Mutating a minibinder against a Flammeovirga hemerythrin-like protein

The target, a hemerythrin-like domain-containing protein from Flammeovirga, or possibly one domain of it: MKRNENLIPLSHEHHHGLVFCHRLKKLNHTDQLTAVRYINDYYENHLRNHFTEEENTLAYLINDEKIKRRFLNDHNIISNIITNINITPSDVIEQGLALSQIINNHIRFEERILFPWLEENLSDKELFGIGNDLNVEVTEIEGHAFEPEFWEN

The starting binder, 80 residues long: MTVEEVYEKFEEELDKTNSDKEYYDLLYSFAKDLLEAVREEGELTPQEKEDIAYDIDMRFYGSELKEGKKIYEELLKEAE

The two are predicted to dock like this:
């Protein structure tokens, strides 16, 4: 069974999110200022909108309390880590590694638990509504627009 | 290797990649190892196999690596 077409735009963004996670593991190849700038660039240009669109289009449809709580809490945890990186930028290498792990786990939760739940529990009309309501534009060259490409050795 | 061991090896190897290209090369190796583990591990439920297939599909989504898409399709067949 393929991913429901109305959820595919979110899965496409998750692919880029995993590339971001891989690159976060290489922050020790650059300086502190560049590392913070990279995280902020990804958040401001991609991740914030991804979370906003998911919350606006999915949250009210999630009738399972545990799934809904995990969904919202993971977004809050990720946002808080990024806030803390900006408050204490000297921790960015360590916090970037934590961020990489937490985003990876969140993407796995959405792809393995949340999206299958939506596909099983929503009507075709509700799923179509998600596809119509999503306002996501993902740059195909996410991360390629950032200089320096510290993840390239 | 079991499915769990393949995932553990993948996580360990991610620290060693030095480019986006190396990351995608590792993904391909990981996908191949997963398919083999799924075929050898007789205790996996159809749902567990399907979840593994979806993980591979998502990781290769939007990439130019058509070989990963073929492995995803084979994993789906294992879940049937």
């Amino acid at each position: 069974m393929k991913r429901n077409e109305n959820l595919i735009p979110l899965s496409h963004e998750h692919h880029h999110g995993l590339v971001f996670c891989h690159r976060l593991k290489k922050l020790n190849h650059t300086d502190q200022l560049t590392a913070v700038r990279y995280i902020n660039d990804y958040y401001e240009n991609h991740l914030r909108n991804h979370f906003t669109e998911e919350e606006n289009t999915l949250a009210y449809l999630i009738n399972d309390e545990k799934i809904k709580r995990r969904f919202l809490n993971d977004h809050n945890i990720i946002s808080n880590i990024i806030t803390n990186i900006n408050i204490t930028p000297s921790d960015v290498i360590e916090q970037g590694l934590a961020l990489s792990q937490i985003i990876n786990n969140h993407i796995r939760f959405e792809e393995r638990i949340l999206f299958p739940w939506l596909e099983e529990n929503l009507s075709d009309k509700e799923l179509f509504g998600i596809g119509n309501d999503l306002n996501v534009e993902v740059t195909e060259i996410e991360g390629h627009a950032f200089e320096p490409e510290f993840w390239e050795n | 290797m079991t499915v769990e061991e393949v995932y553990e090896k993948f996580e360990e190897e991610l620290d060693k990649t030095n480019s986006d290209k190396e990351y995608y090369d590792l993904l391909y190796s990981f996908a191949k190892d997963l398919l083999e583990a799924v075929r050898e591990e007789g205790e996996l439920t159809p749902q567990e196999k399907e979840d593994i297939a979806y993980d591979i599909d998502m990781r290769f989504y939007g990439s130019e690596l058509k070989e990963g898409k073929k492995i995803y399709e084979e994993l789906l067949k294992e879940a049937e």

The target site is mostly helical and rich in histidines (His12, His15, His22) and basic residues (Arg23, Lys25, Lys26, Arg108, Arg112). It also includes nonpolar Leu18 and loops at both ends of the chain. All structures and binding effects here are computed, not measured.

The first mutation, N18W, replaces a loop asparagine whose backbone hydrogen-bonds to that of target Asn153. Honestly, the prediction looks like a step backward. Trp18 rests against target Lys26 and His29, but that bond disappears, along with those from binder Asp15 to target Lys26 and binder Asp20 to target His22. The bulky ring may displace the loop.

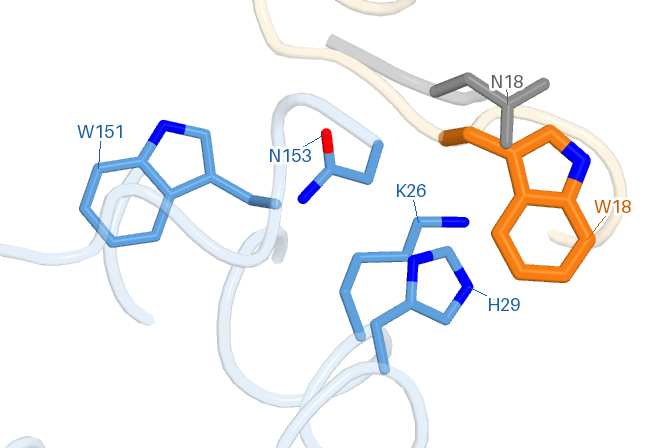
N18W near target Lys26, His29 and Asn153, with the old side chain gray, the new one orange and target residues blue. Only one of the repeated predictions is pictured each time, with dashes for its possible hydrogen bonds; the description keeps to bonds found in a majority of the models.

I52L, M58I and F60L alter helix 3, where Met58 nestles among target His14, Leu18, Ile107 and Glu111, while the other two only graze the target. Grafting them onto the starting design leaves its predicted grip about the same, and they are not kept. Ile58 retains target Leu18 and Glu111 and adds a backbone hydrogen bond to His15, while binder Tyr7 loses its bond to target Arg112. Gains and losses may cancel.

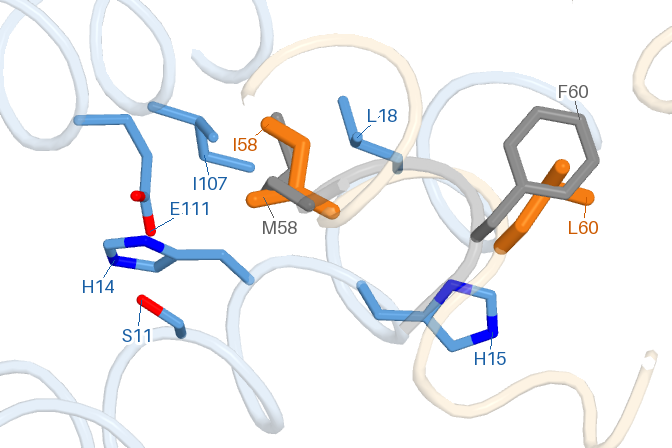
M58I and F60L near target His15, Leu18 and Glu111.

Next come D15G, K16L and F60I. Asp15, in helix 1, forms a salt bridge with target Lys25; the others make marginal contact. Basically, the trio pushes predicted binding downward. Gly15 keeps a backbone bond to target Lys26 but loses the salt bridge, a plausible cost, though it is not tested alone.

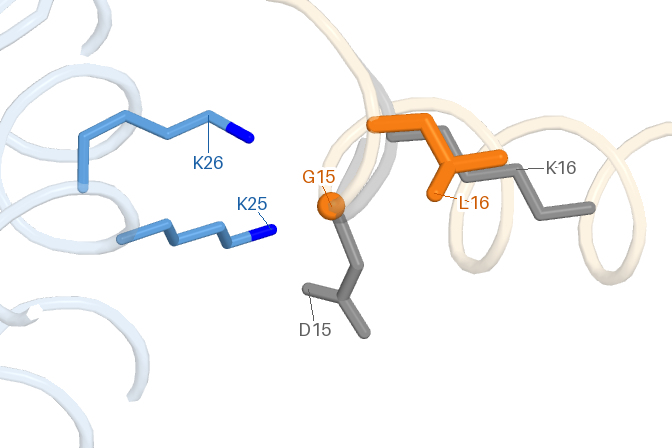
D15G and K16L near target Lys25 and Lys26.

S19R and Y61W change two loop residues: Ser19 pairs backbones with target Trp151, and Tyr61 contacts target His12 and His15. With these mutations, the design is expected to bind far less strongly. No reliable bound arrangement emerges; either larger side chain might crowd its surroundings.

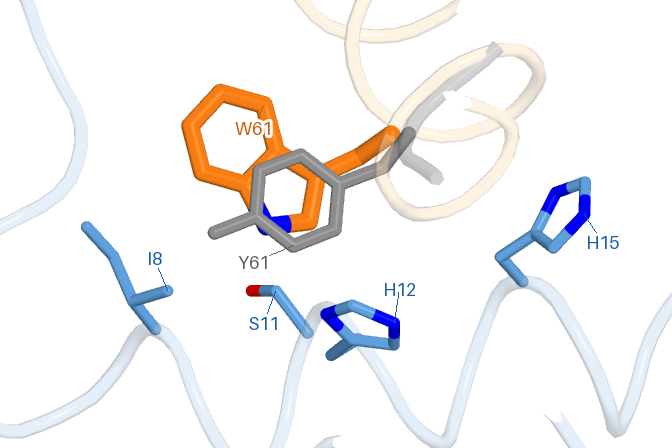
Y61W near target Ile8, His12 and His15.

Y54F removes the hydroxyl from a helix 3 tyrosine that leans on target Met1 and hydrogen-bonds to its backbone. The computed verdict: probably a better binder, and now the best design so far. Phe54 stays against Met1 without the hydrogen bond, so the contacts do not explain the gain.

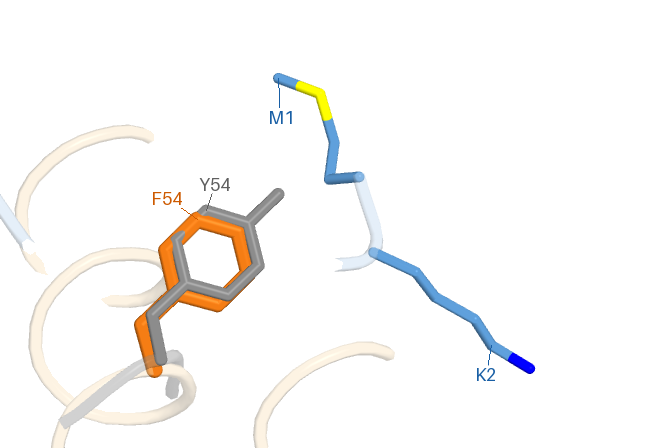
Y54F near target Met1 and Lys2.

L14Y and Y24L replace Leu14 in helix 1, which skims target Lys25 and Lys26, and Tyr24 in helix 2, which lies against target His15 and hydrogen-bonds to it. This mutant looks like a large step backward in predicted binding, with no dependable placement. Leucine offers neither ring nor hydroxyl, which may matter, though either mutation could be responsible.

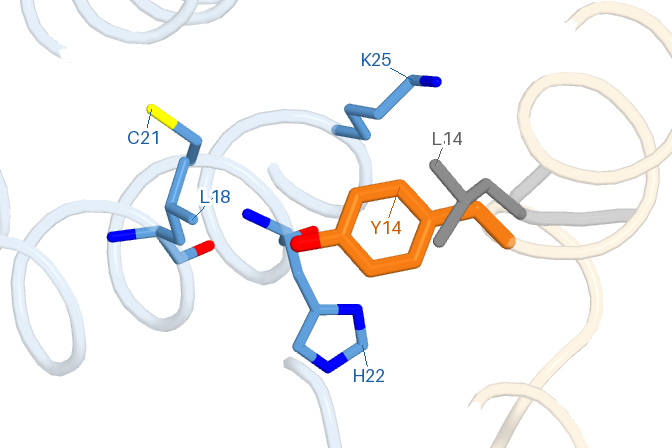
L14Y laid onto the earlier design's pose, near target Leu18, His22 and Lys25.

P46E, E50L and R59Y all fall in helix 3. Pro46 has no stable partner, Glu50 touches target Met1, and Arg59 contacts target Leu18 and His15 near the like-charged Arg108. Adding them to the best design so far loosens its modelled grip. Leu50 leaves target Met1, Tyr59 keeps both contacts, and Met58 trades target His14 for Arg108. New contacts from binder Asp51 to target Arg112 and binder Asp55 to target Arg108 apparently do not compensate.

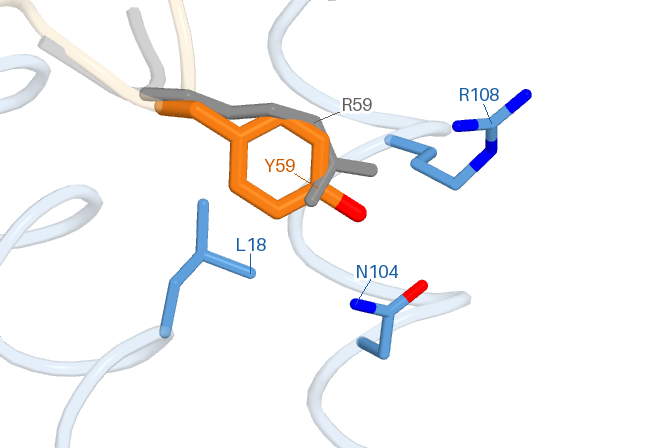
R59Y near target Leu18, Asn104 and Arg108.

N18R and Y61M revisit the loop residues beside target Asn153 and His12, respectively. Together they push predicted binding downward. Arg18 touches target His29 and Asn153, and Met61 touches target His12 and His15. As with N18W, the backbone bond to Asn153 is gone, a possible shared cause.

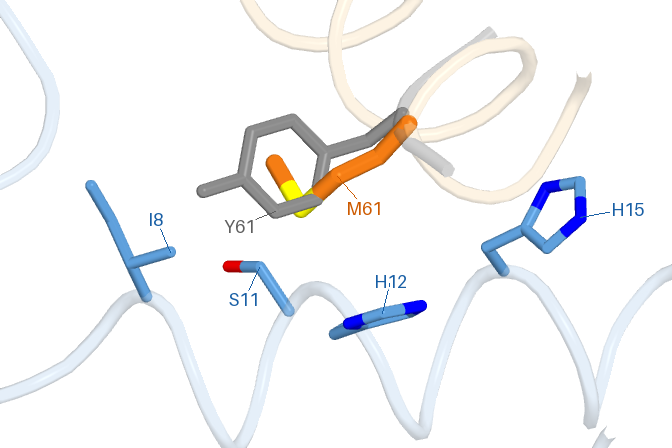
Y61M near target Ile8, His12 and His15.

T17Q changes a loop residue whose backbone bonds to target Lys26. With it comes D20Y, at a helix 2 aspartate that hydrogen-bonds to target His22 and Trp151 and forms a salt bridge with Arg23. So mutated, the design is predicted to bind far less strongly, and its position is uncertain. A large neutral ring probably cannot replace that compact charged network.

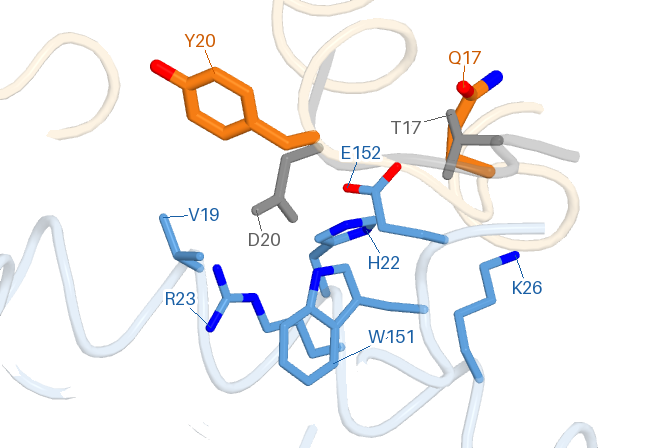
D20Y and T17Q laid onto the earlier design's pose, near target His22, Arg23, Lys26 and Trp151.

D20E lengthens the same aspartate by one carbon, while F54Y restores the hydroxyl beside target Met1. The prediction: probably a much worse binder, with no trustworthy pose. Since the starting design accommodates Tyr54, suspicion falls on Glu20, suggesting that reach matters there as well as charge.

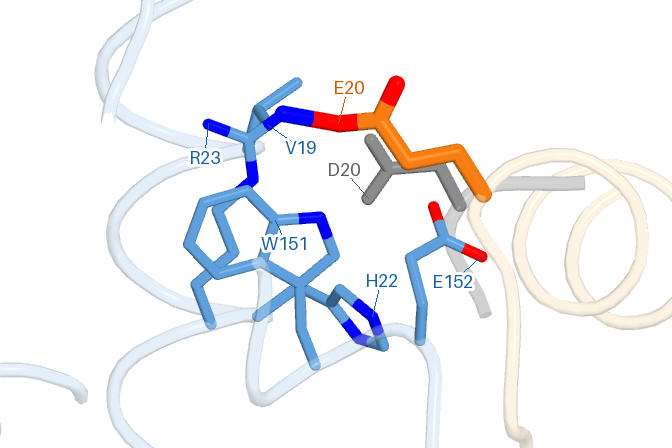
D20E near target His22, Arg23 and Trp151.

R59Y now appears alone, replacing the arginine that lies on target Leu18 near Arg108. Honestly, it looks like a predicted setback. Tyr59 keeps the Leu18 contact and the backbone bond to target His15, but binder Met58 again loses target His14. Removing a like-charge pairing might seem helpful, yet the ring may disturb neighboring packing.

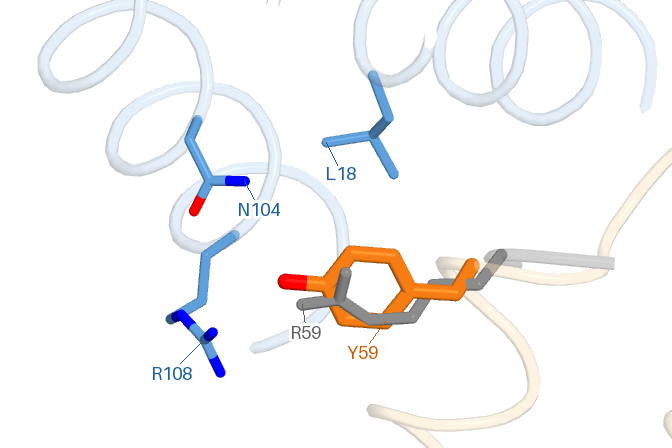
R59Y beside target Leu18, Asn104 and Arg108.

R59Q and Y61L replace two residues whose backbones bond to target His15, while Y72W changes a helix 4 residue that brushes target Met1 and Lys2. Grafting them on greatly loosens the predicted grip. Without a credible bound structure, their effects cannot be separated.

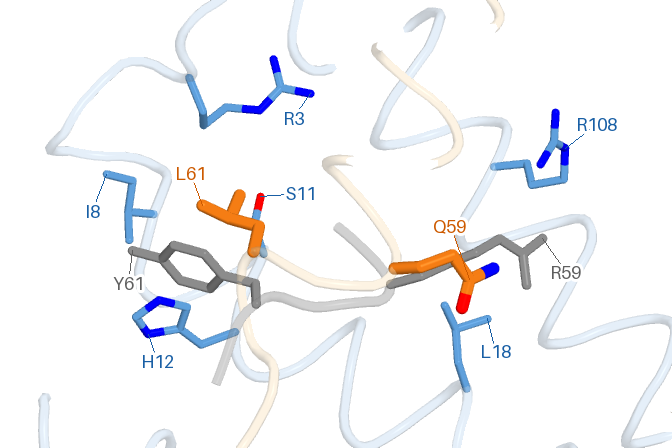
Y61L and R59Q near target His12, Leu18 and Arg108.

E4K reverses a charge in helix 1, at a position with no lasting target contact. It pushes computed binding downward. Lys4 finds no partner either, so contacts offer no explanation, although extra positive charge may suit this basic site poorly.

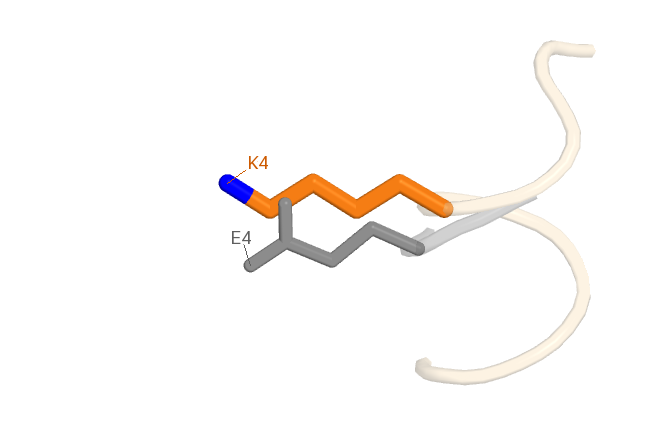
E4K, with no target residue close enough to draw.

D20Y and R59M replace the aspartate paired with target Arg23 and the arginine on target Leu18. If the binder carries both, it is expected to bind far less strongly. No pose is convincing, as with every replacement of Asp20, which again implicates its polar network.

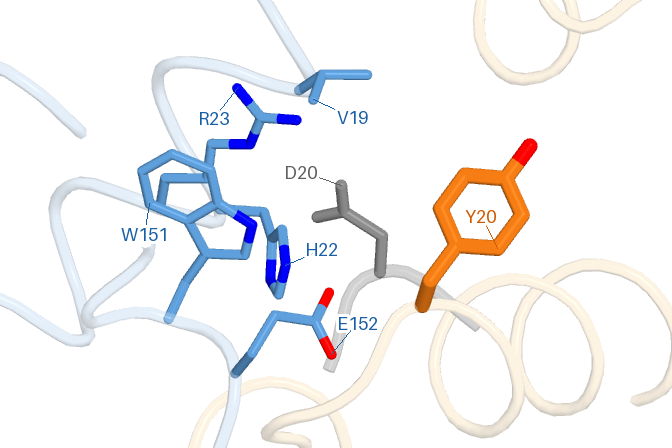
D20Y laid onto the earlier design's pose, near target His22, Arg23 and Trp151.

Y24A strips away the ring and hydroxyl that meet target His15. The computed verdict: probably a far worse binder. The complex is no longer well defined, and this single mutation suggests that Tyr24 is an anchor, through its packing, its hydrogen bond or both.

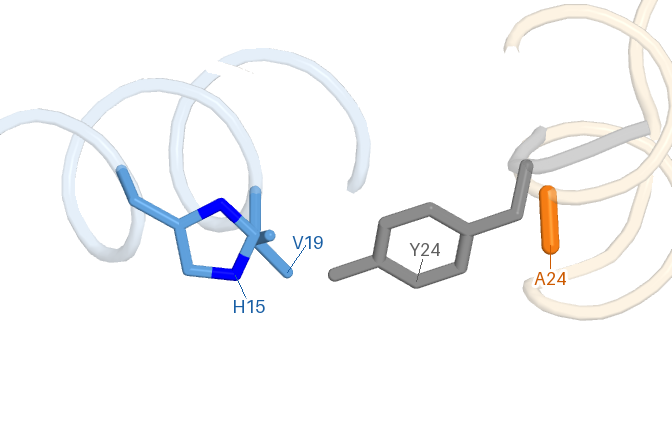
Y24A near target His15 and Val19.

L27A, E50L and M58I come together. Leu27, in helix 2, has no persistent target contact; Glu50 touches target Met1, and Met58 occupies the patch around target Leu18. This mutant looks like an improvement in predicted binding and becomes the best design so far. Ile58 meets target Leu18 and Glu111 and bonds through its backbone to His15. Binder Asp51 reaches target Arg112, and binder Asp55 gains a salt bridge with target Arg108. Helix 3 may sit better, but E50L and M58I each appeared earlier without a gain, as did both aspartate contacts, and L27A is never tested alone.

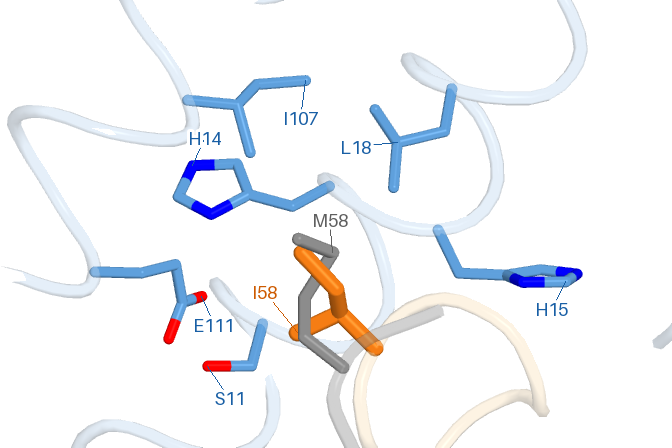
M58I near target His15, Leu18 and Glu111.

Y24R and R59A replace the tyrosine on target His15 and the arginine on target Leu18. Putting them into the best design so far sharply loosens its modelled grip. Arg24 makes no sustained contact, and Ala59 keeps only its backbone bond to target His15. Given Y24A, losing the tyrosine could be enough to explain this.

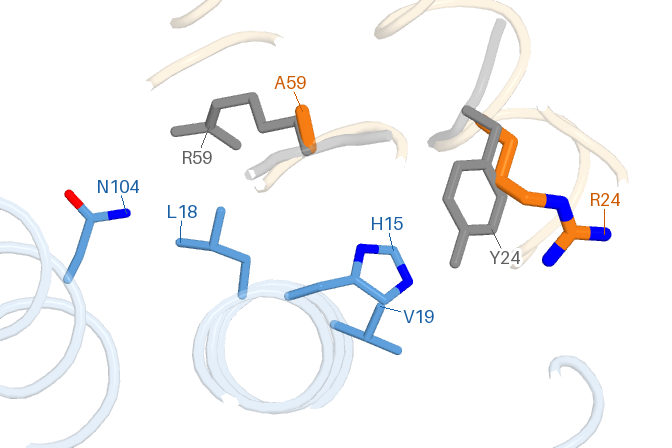
R59A and Y24R near target His15, Leu18 and Val19.

E41N changes a loop residue with no regular target contact, and F54Y returns the hydroxyl to a ring now resting on target Arg3. Basically, the pair pushes predicted binding upward, and both are kept. Asn41 stays uninvolved, while Tyr54 holds target Arg3 and regains the bond to the Met1 backbone. Phenylalanine was favored earlier, so either the changed surroundings matter or E41N supplies the gain.

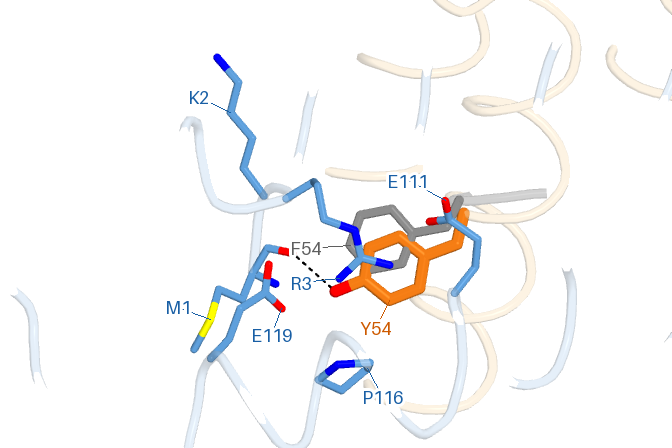
F54Y near target Met1, Lys2 and Arg3.

That variant is the best overall, predicted to bind far better than the start. It carries L27A, E41N, E50L and M58I: MTVEEVYEKFEEELDKTNSDKEYYDLAYSFAKDLLEAVRENGELTPQEKLDIAYDIDIRFYGSELKEGKKIYEELLKEAE

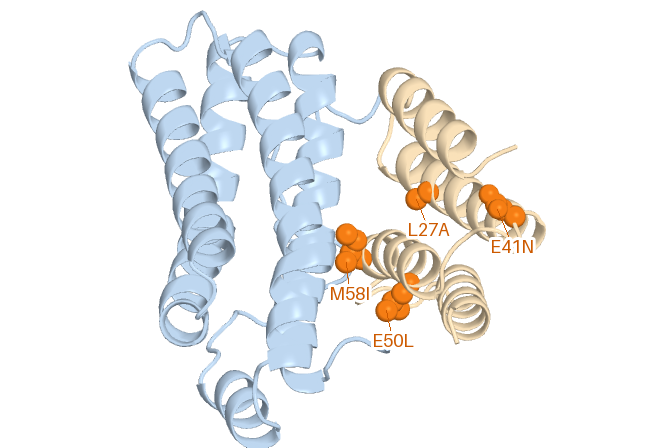
The final complex, with the target pale blue, the binder pale orange and side chains that differ from the start as orange spheres.

Against this target, the predictions favor a binder with tyrosine at 24 for target His15 and a short carboxylate at 20 for target His22, Arg23 and Trp151, although position 20 is only ever changed alongside others. Binder Asp15 and Asp55 supply negative charge for target Lys25, Arg108 and Arg112. Nonpolar Ile58 and long, flexible Arg59 cover target Leu18, while an aromatic ring at binder position 54 meets the target's N-terminus, with or without a hydroxyl.

The predictions also favor keeping binder Asn18 and Ser19, whose backbones pair with the target's C-terminal loop, and, tentatively, Tyr61 against target His12. They argue against enlarging binder residues 18 to 20, removing the ring at 24, placing tyrosine at 59, or turning Glu4 positive.